# Side-chain preferences of a nanobody against a DUF2285 protein

Target, a DUF2285 domain-containing protein from Alphaproteobacteria (possibly one domain of it): MDPENSHPIADVAPSDEHVTDYDRVHFKVYLRMLDAAKEGAAWEEVSSILLGIDPLREPVRAKRAYETHLARARWLAKDGYKDLLAGPA

Starting nanobody (VHH): EVQLVESGGGVVQPGGSLRLSCAASGFTFSDYVMSWVRQAPGKGPEWVSSISLSPIYKLYADSVKGRFTISRDNSKNTLYLQMNSLRPEDTALYYCAKEGDGPGESDYSSQGTLVTVSS

The site is largely helical. Along one stretch, the target presents hydrophobic F27, Y30, L31 and L34 among charged R24, K28, R32, D35 and K38. Helical A73, L76 and A77 and loop residues H18, V19, D79 and Y81 complete the surface. Numbering is sequential along each chain and follows no antibody scheme.

All structures and binding outcomes here come from computation, not experiment. Each round makes one substitution in the reference, the best-ranked design so far, and is judged against it.

## Round 1: G104->N

The substitution G104->N, in the binder's CDR3 loop, leaves predicted binding essentially unchanged. The glycine only grazes target P3 and K28, and the asparagine makes similarly faint contact with target E4. The position seems too peripheral for an added amide to matter, and the starting design remains the reference.

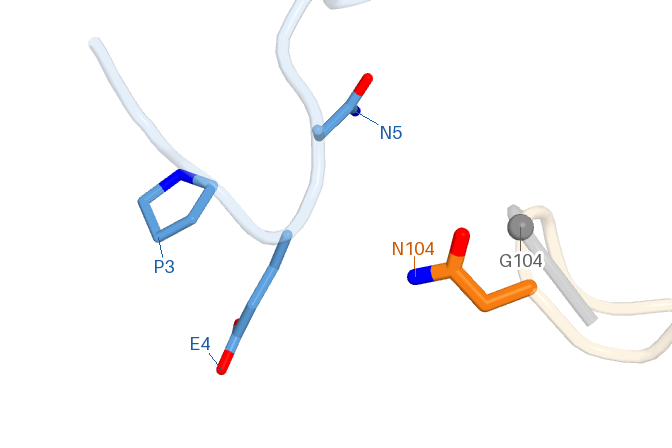
G104->N near target P3, E4 and N5, with the old residue in gray, the new one in orange and the target's residues in blue. Here and below, any dashes link polar atoms that lie close in one sampled model; the text counts only contacts that most of the models share.

## Round 2: S50->D

With S50->D, at the base of CDR2, the design ranks about level with the reference. Serine lies against target F27, whereas aspartate lies against target L31. Target R32 gains a backbone hydrogen bond from binder D31 and a salt bridge with binder E99. Meanwhile, binder L59 leaves target Y30, and binder D62 loses its contact with target H18 and its hydrogen bond to the V19 backbone. These changes may cancel out, and S50 stays.

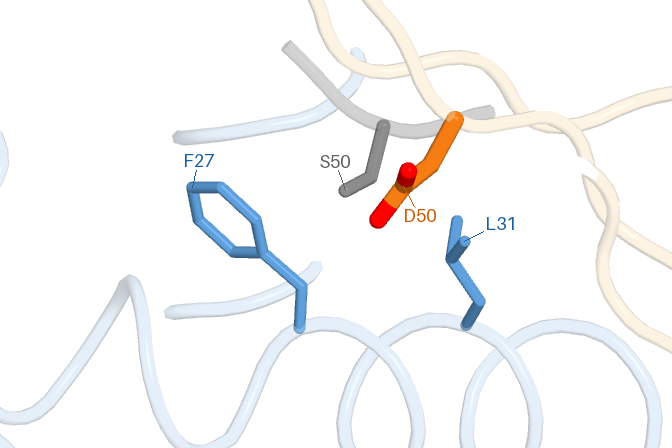
S50->D beside target F27 and L31.

## Round 3: S35->F

Predicted binding is improved by S35->F, at the end of CDR1. The serine scarcely reaches target F27, but phenylalanine packs against it, plausibly filling a gap with a contact between aromatic rings. Binder V33 also meets F27, while target R32 gains packing from binder L53 and a backbone hydrogen bond from binder D31. In exchange, binder E99 leaves F27 and binder D101 loses its salt bridge with R32. This variant becomes the reference.

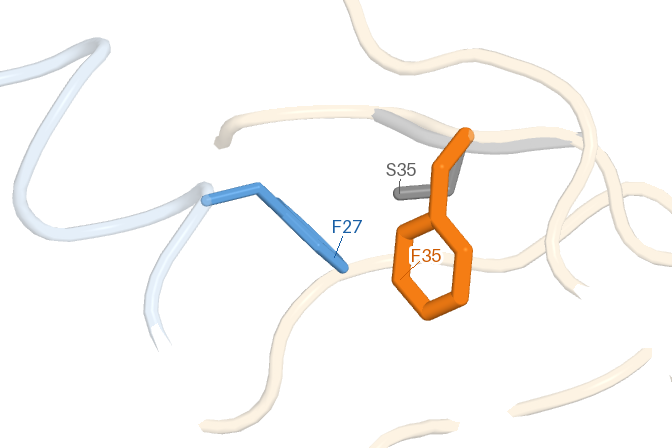
S35->F beside target F27.

## Round 4: D31->Y

In CDR1, D31->Y makes no appreciable difference to the ranking. Both residues form a backbone hydrogen bond to target R32. A main-chain interaction can survive a change of side chain, which probably explains why trading an acid for a ring matters so little. The reference keeps D31.

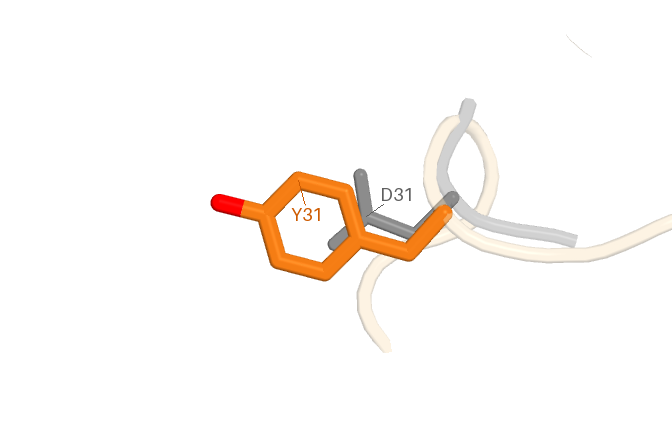
D31->Y, with no target residue close enough to be drawn.

## Round 5: L53->F

The CDR2 variant L53->F ranks far worse. Leucine rests against target R32 and makes a backbone hydrogen bond to target D35. With phenylalanine, the binder cannot be placed reliably on the target, so there are no new contacts from which to read a cause. The substitution is dropped.

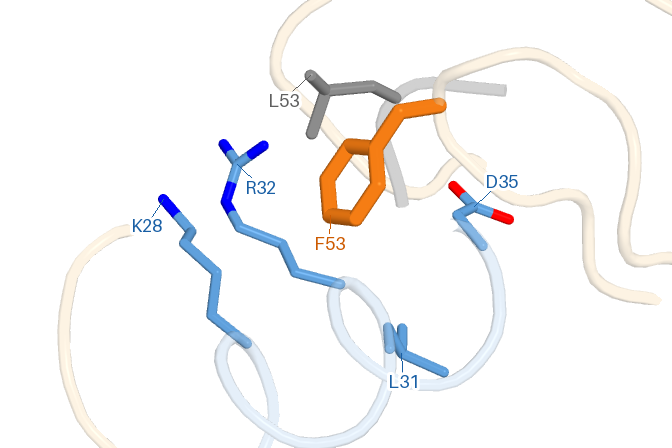
L53->F with target K28, L31, R32 and D35.

## Round 6: L53->Y

At the same position, L53->Y leaves predicted binding about where it was. Tyrosine keeps the packing on target R32, lies against D35 in place of the backbone hydrogen bond, and forms a hydrogen bond to target E39. Since this ring is accommodated, bulk alone cannot explain the phenylalanine result. The hydroxyl may compensate by giving the ring a polar partner in charged surroundings. The reference is unaltered.

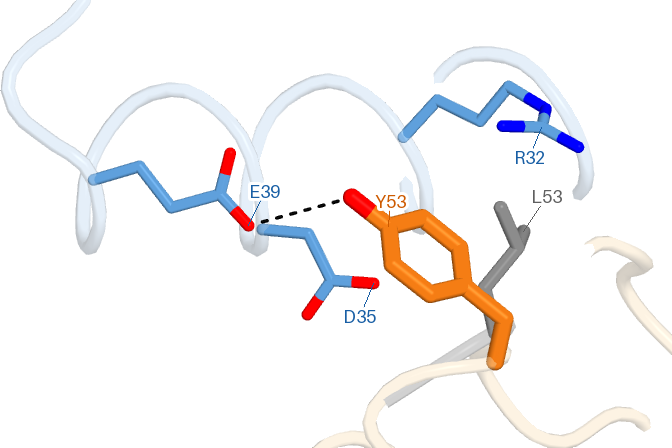
L53->Y with target R32, D35 and E39.

## Round 7: L53->I

The design carrying L53->I ranks better and becomes the reference, with F35 retained. Isoleucine preserves the backbone hydrogen bond to target D35 but gives up leucine's packing on target R32, so the contacts do not explain the gain. One possibility is that a side chain branched close to the backbone steadies the loop in a shape suited to D35.

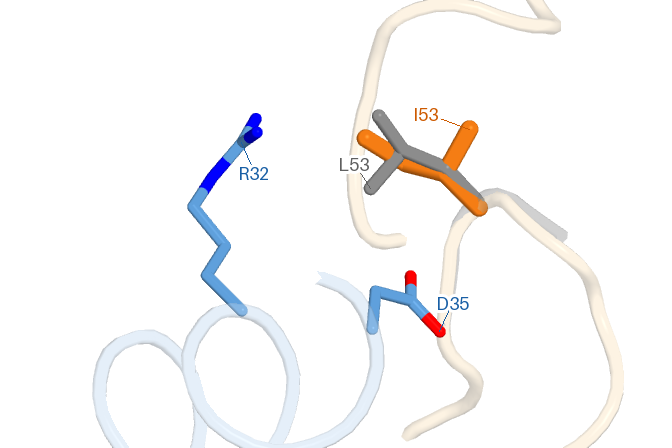
L53->I with target R32 and D35.

## Round 8: I56->Y

Further along CDR2, I56->Y reduces predicted binding. Either side chain lies against target K38, whose long hydrocarbon stem offers a nonpolar surface. The only contact lost is between binder L59 and target Y30, and that also disappears in round 2 with no net penalty. The larger ring may fit less comfortably here, although the contacts leave the cause open. I56 is kept.

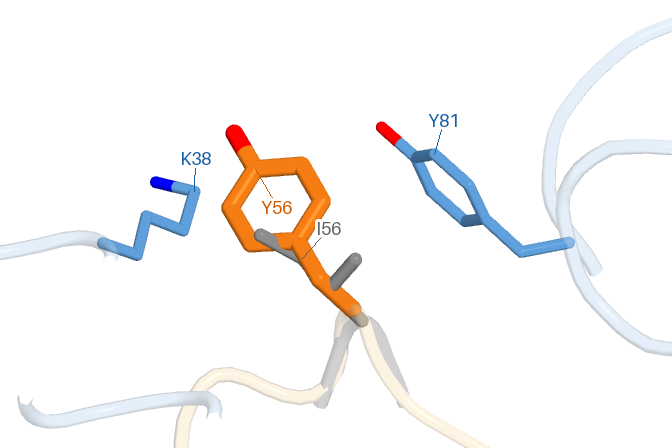
I56->Y near target K38 and Y81.

## Round 9: V33->I

Back in CDR1, V33->I improves predicted binding. Valine touches target F27 and L31; isoleucine, one carbon larger, keeps both and extends to K28 and R32. Binder D107 also gains a salt bridge with target K28. Fuller coverage of the helix, together with that charge pair, appears to outweigh what is lost: the backbone hydrogen bond from binder D31 to target R32, and the packing of binder W47 and L59 on target R24 and Y30, respectively. I33 joins F35 and I53 in the reference.

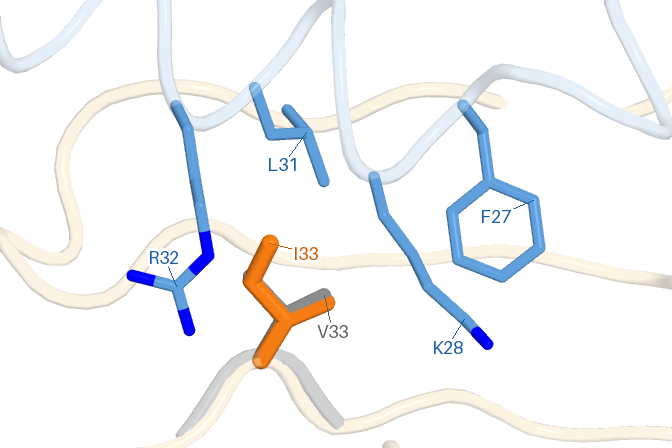
V33->I with target F27, K28, L31 and R32.

## Round 10: D31->N

The ranking holds steady with D31->N. In the current reference, the aspartate only brushes target R32, and its neutral counterpart does the same. Taken with the tyrosine in round 4, this suggests that a negative charge at binder position 31 contributes little despite the nearby arginine. The substitution is not carried forward.

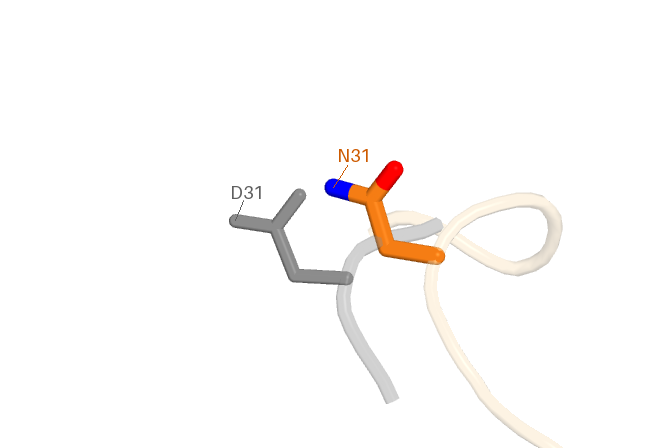
D31->N, with no target residue near enough to appear.

## Round 11: E99->W

Predicted binding is sharply reduced by E99->W, in CDR3. The glutamate lies along target K28 and forms a salt bridge with target R32, a natural match for this basic patch. The tryptophan variant yields no trustworthy arrangement of the complex. Loss of the charge, crowding by the large indole ring, or both could be responsible, and E99 stays.

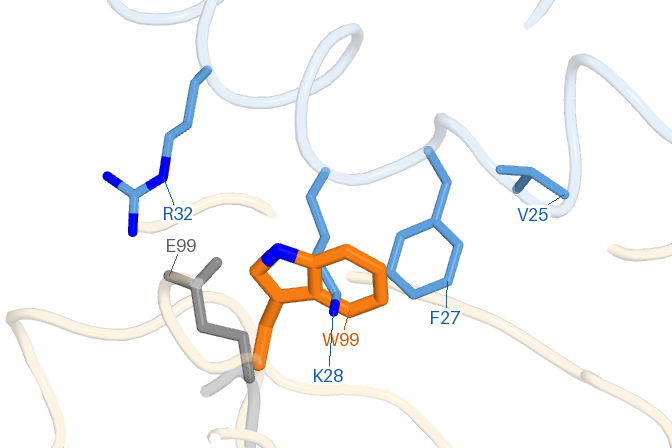
E99->W laid onto the reference's pose, with target V25, F27, K28 and R32.

## Round 12: S54->K

With S54->K, in CDR2, the design ranks much worse. Serine hydrogen-bonds to target D35 through both its backbone and its hydroxyl. Lysine loses these bonds and instead reaches target E39, packing against it and forming a salt bridge, while binder I53 picks up contact with target R32. A charge pair on a long, flexible side chain is apparently a poor replacement for short, well-oriented bonds to D35. The reference retains S54.

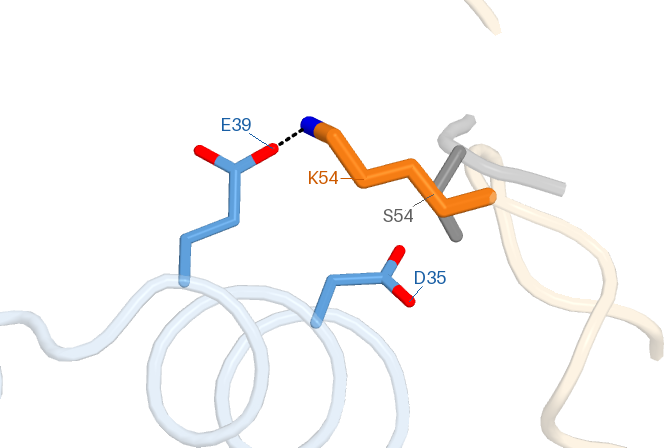
S54->K with target D35 and E39.

## Round 13: G100->Y

The CDR3 substitution G100->Y greatly reduces predicted binding. Neither residue does more than skim target K28, but the binder shifts on the target. Binder I33 and S50 come away from target F27, and binder D62 loses its hydrogen bond to the target V19 backbone. A new backbone hydrogen bond from binder D31 to target R32 and a salt bridge from binder E99 to K28 do not make up the difference. Glycine, which is kept, may allow a loop shape or close approach that tyrosine cannot.

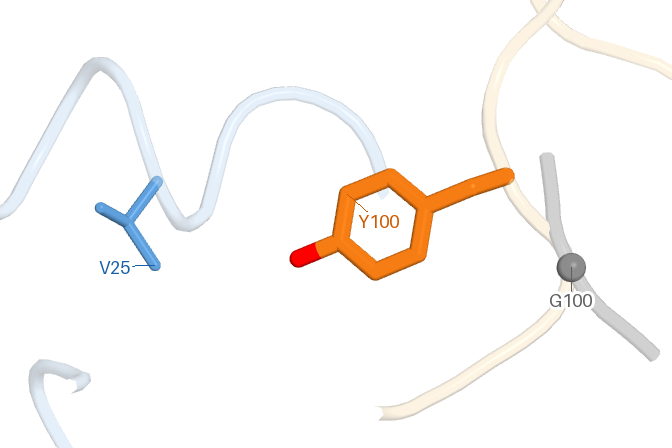
G100->Y near target V25.

## Round 14: I56->L

The variant I56->L ranks on a par with the reference, which keeps its isoleucine. Leucine meets target K38 just as its isomer does. Read alongside round 8, this suggests that the position suits a medium-sized aliphatic side chain, with little regard for where it branches.

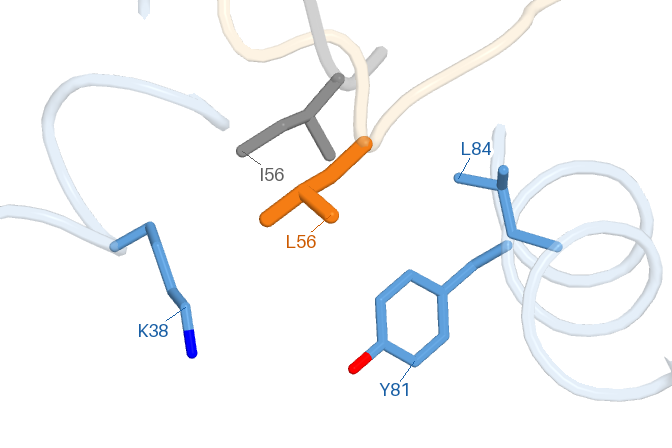
I56->L near target K38, Y81 and L84.

## Round 15: S52->I

A large fall in predicted binding follows S52->I, in CDR2. The serine sits against target L31 and hydrogen-bonds to target D35, whereas the isoleucine variant has no dependable modelled position. Isoleucine lacks the hydroxyl and needs more room, so it may both deprive D35 of a partner and crowd the helix. S52 remains.

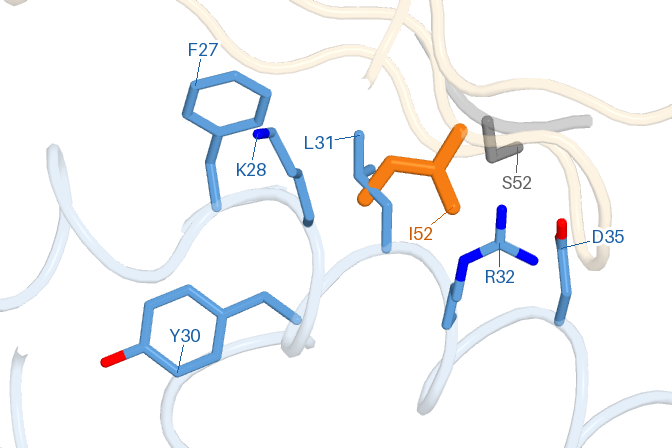
S52->I laid onto the reference's pose, with target F27, K28, Y30, L31, R32 and D35.

## Round 16: Y57->E

Also in CDR2, Y57->E ranks far worse and is set aside. The tyrosine spreads across target L34, D35 and K38, but with glutamate the binder's placement becomes uncertain. Although an acid could in principle pair with K38, it would offer less cover to L34 and bring a like charge near D35, both plausible costs.

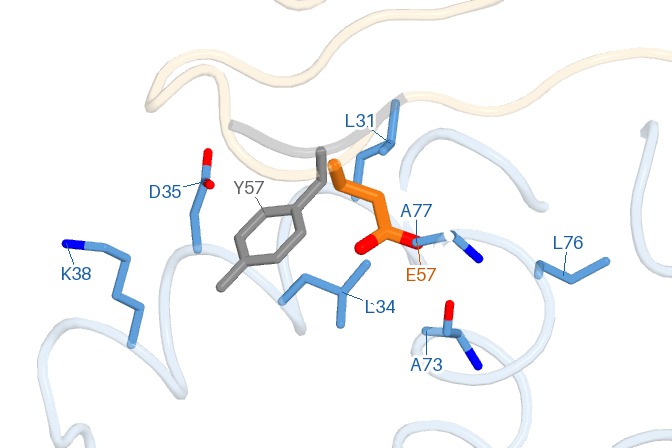
Y57->E laid onto the reference's pose, with target residues including L31, L34, D35 and K38.

## Round 17: Y57->T

Predicted binding is strongly reduced with Y57->T. No convincing complex emerges to compare with the tyrosine's packing on target L34, D35 and K38. Threonine is neutral, so charge repulsion cannot account for both results at this position. The likelier common cause is loss of the broad aromatic surface, and Y57 is retained.

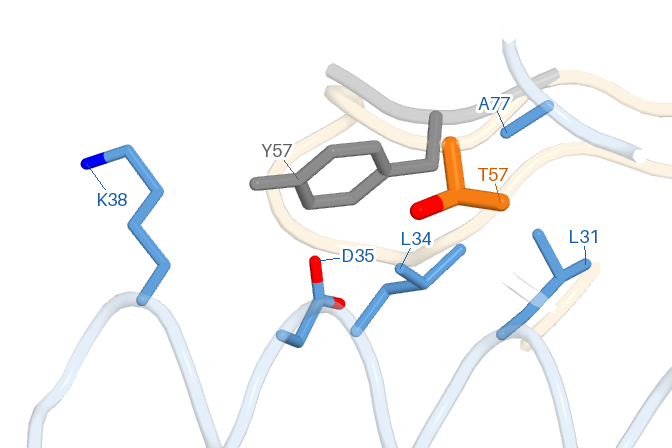
Y57->T laid onto the reference's pose, with target L31, L34, D35, K38 and A77.

## The resulting design and the target's preferences

The best-ranked design of the series: EVQLVESGGGVVQPGGSLRLSCAASGFTFSDYIMFWVRQAPGKGPEWVSSISISPIYKLYADSVKGRFTISRDNSKNTLYLQMNSLRPEDTALYYCAKEGDGPGESDYSSQGTLVTVSS

It carries V33->I/S35->F/L53->I and ranks far better than the start, with a confidently predicted interface.

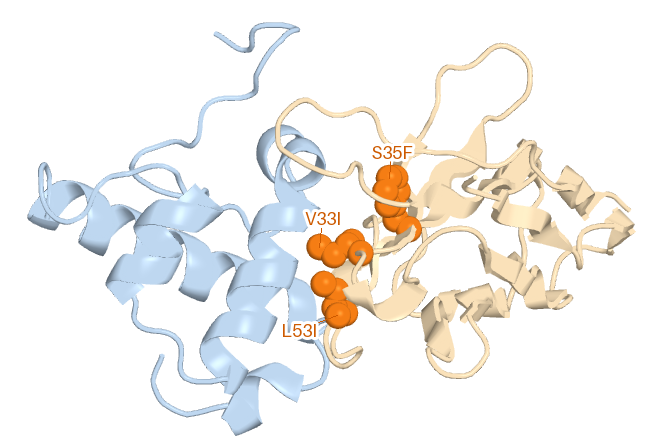
The whole final complex, with the target in pale blue, the binder in pale orange and the side chains of V33->I/S35->F/L53->I as orange spheres.

The predictions favor close hydrophobic coverage of target F27 and L31. On the binder, that means isoleucine at 33 and phenylalanine at 35, supported by W47, S50 and L59, the last also reaching target L76 and A77.

Around target D35, they favor small hydrogen-bonding side chains at binder 52 and 54, with isoleucine between them contributing through its backbone. Beside this polar cluster, tyrosine at binder 57 covers target L34, D35 and K38, and isoleucine or leucine at binder 56 suits K38.

The target's basic K28 and R32 are met by acids, binder D107 and E99, although only E99 is probed by substitution. Contacts from binder Y60 to target D79 and from binder D62 to target V19 are likewise modelled but untested.

The predictions disfavor replacing either serine at binder 52 or 54 with the larger residues tried, removing the ring at 57, or placing large aromatics at 56, 99 or 100. At 53, phenylalanine is strongly disfavored, while tyrosine merely matches leucine. The substitutions tried at binder 31, 50 and 104 offer little predicted gain or loss.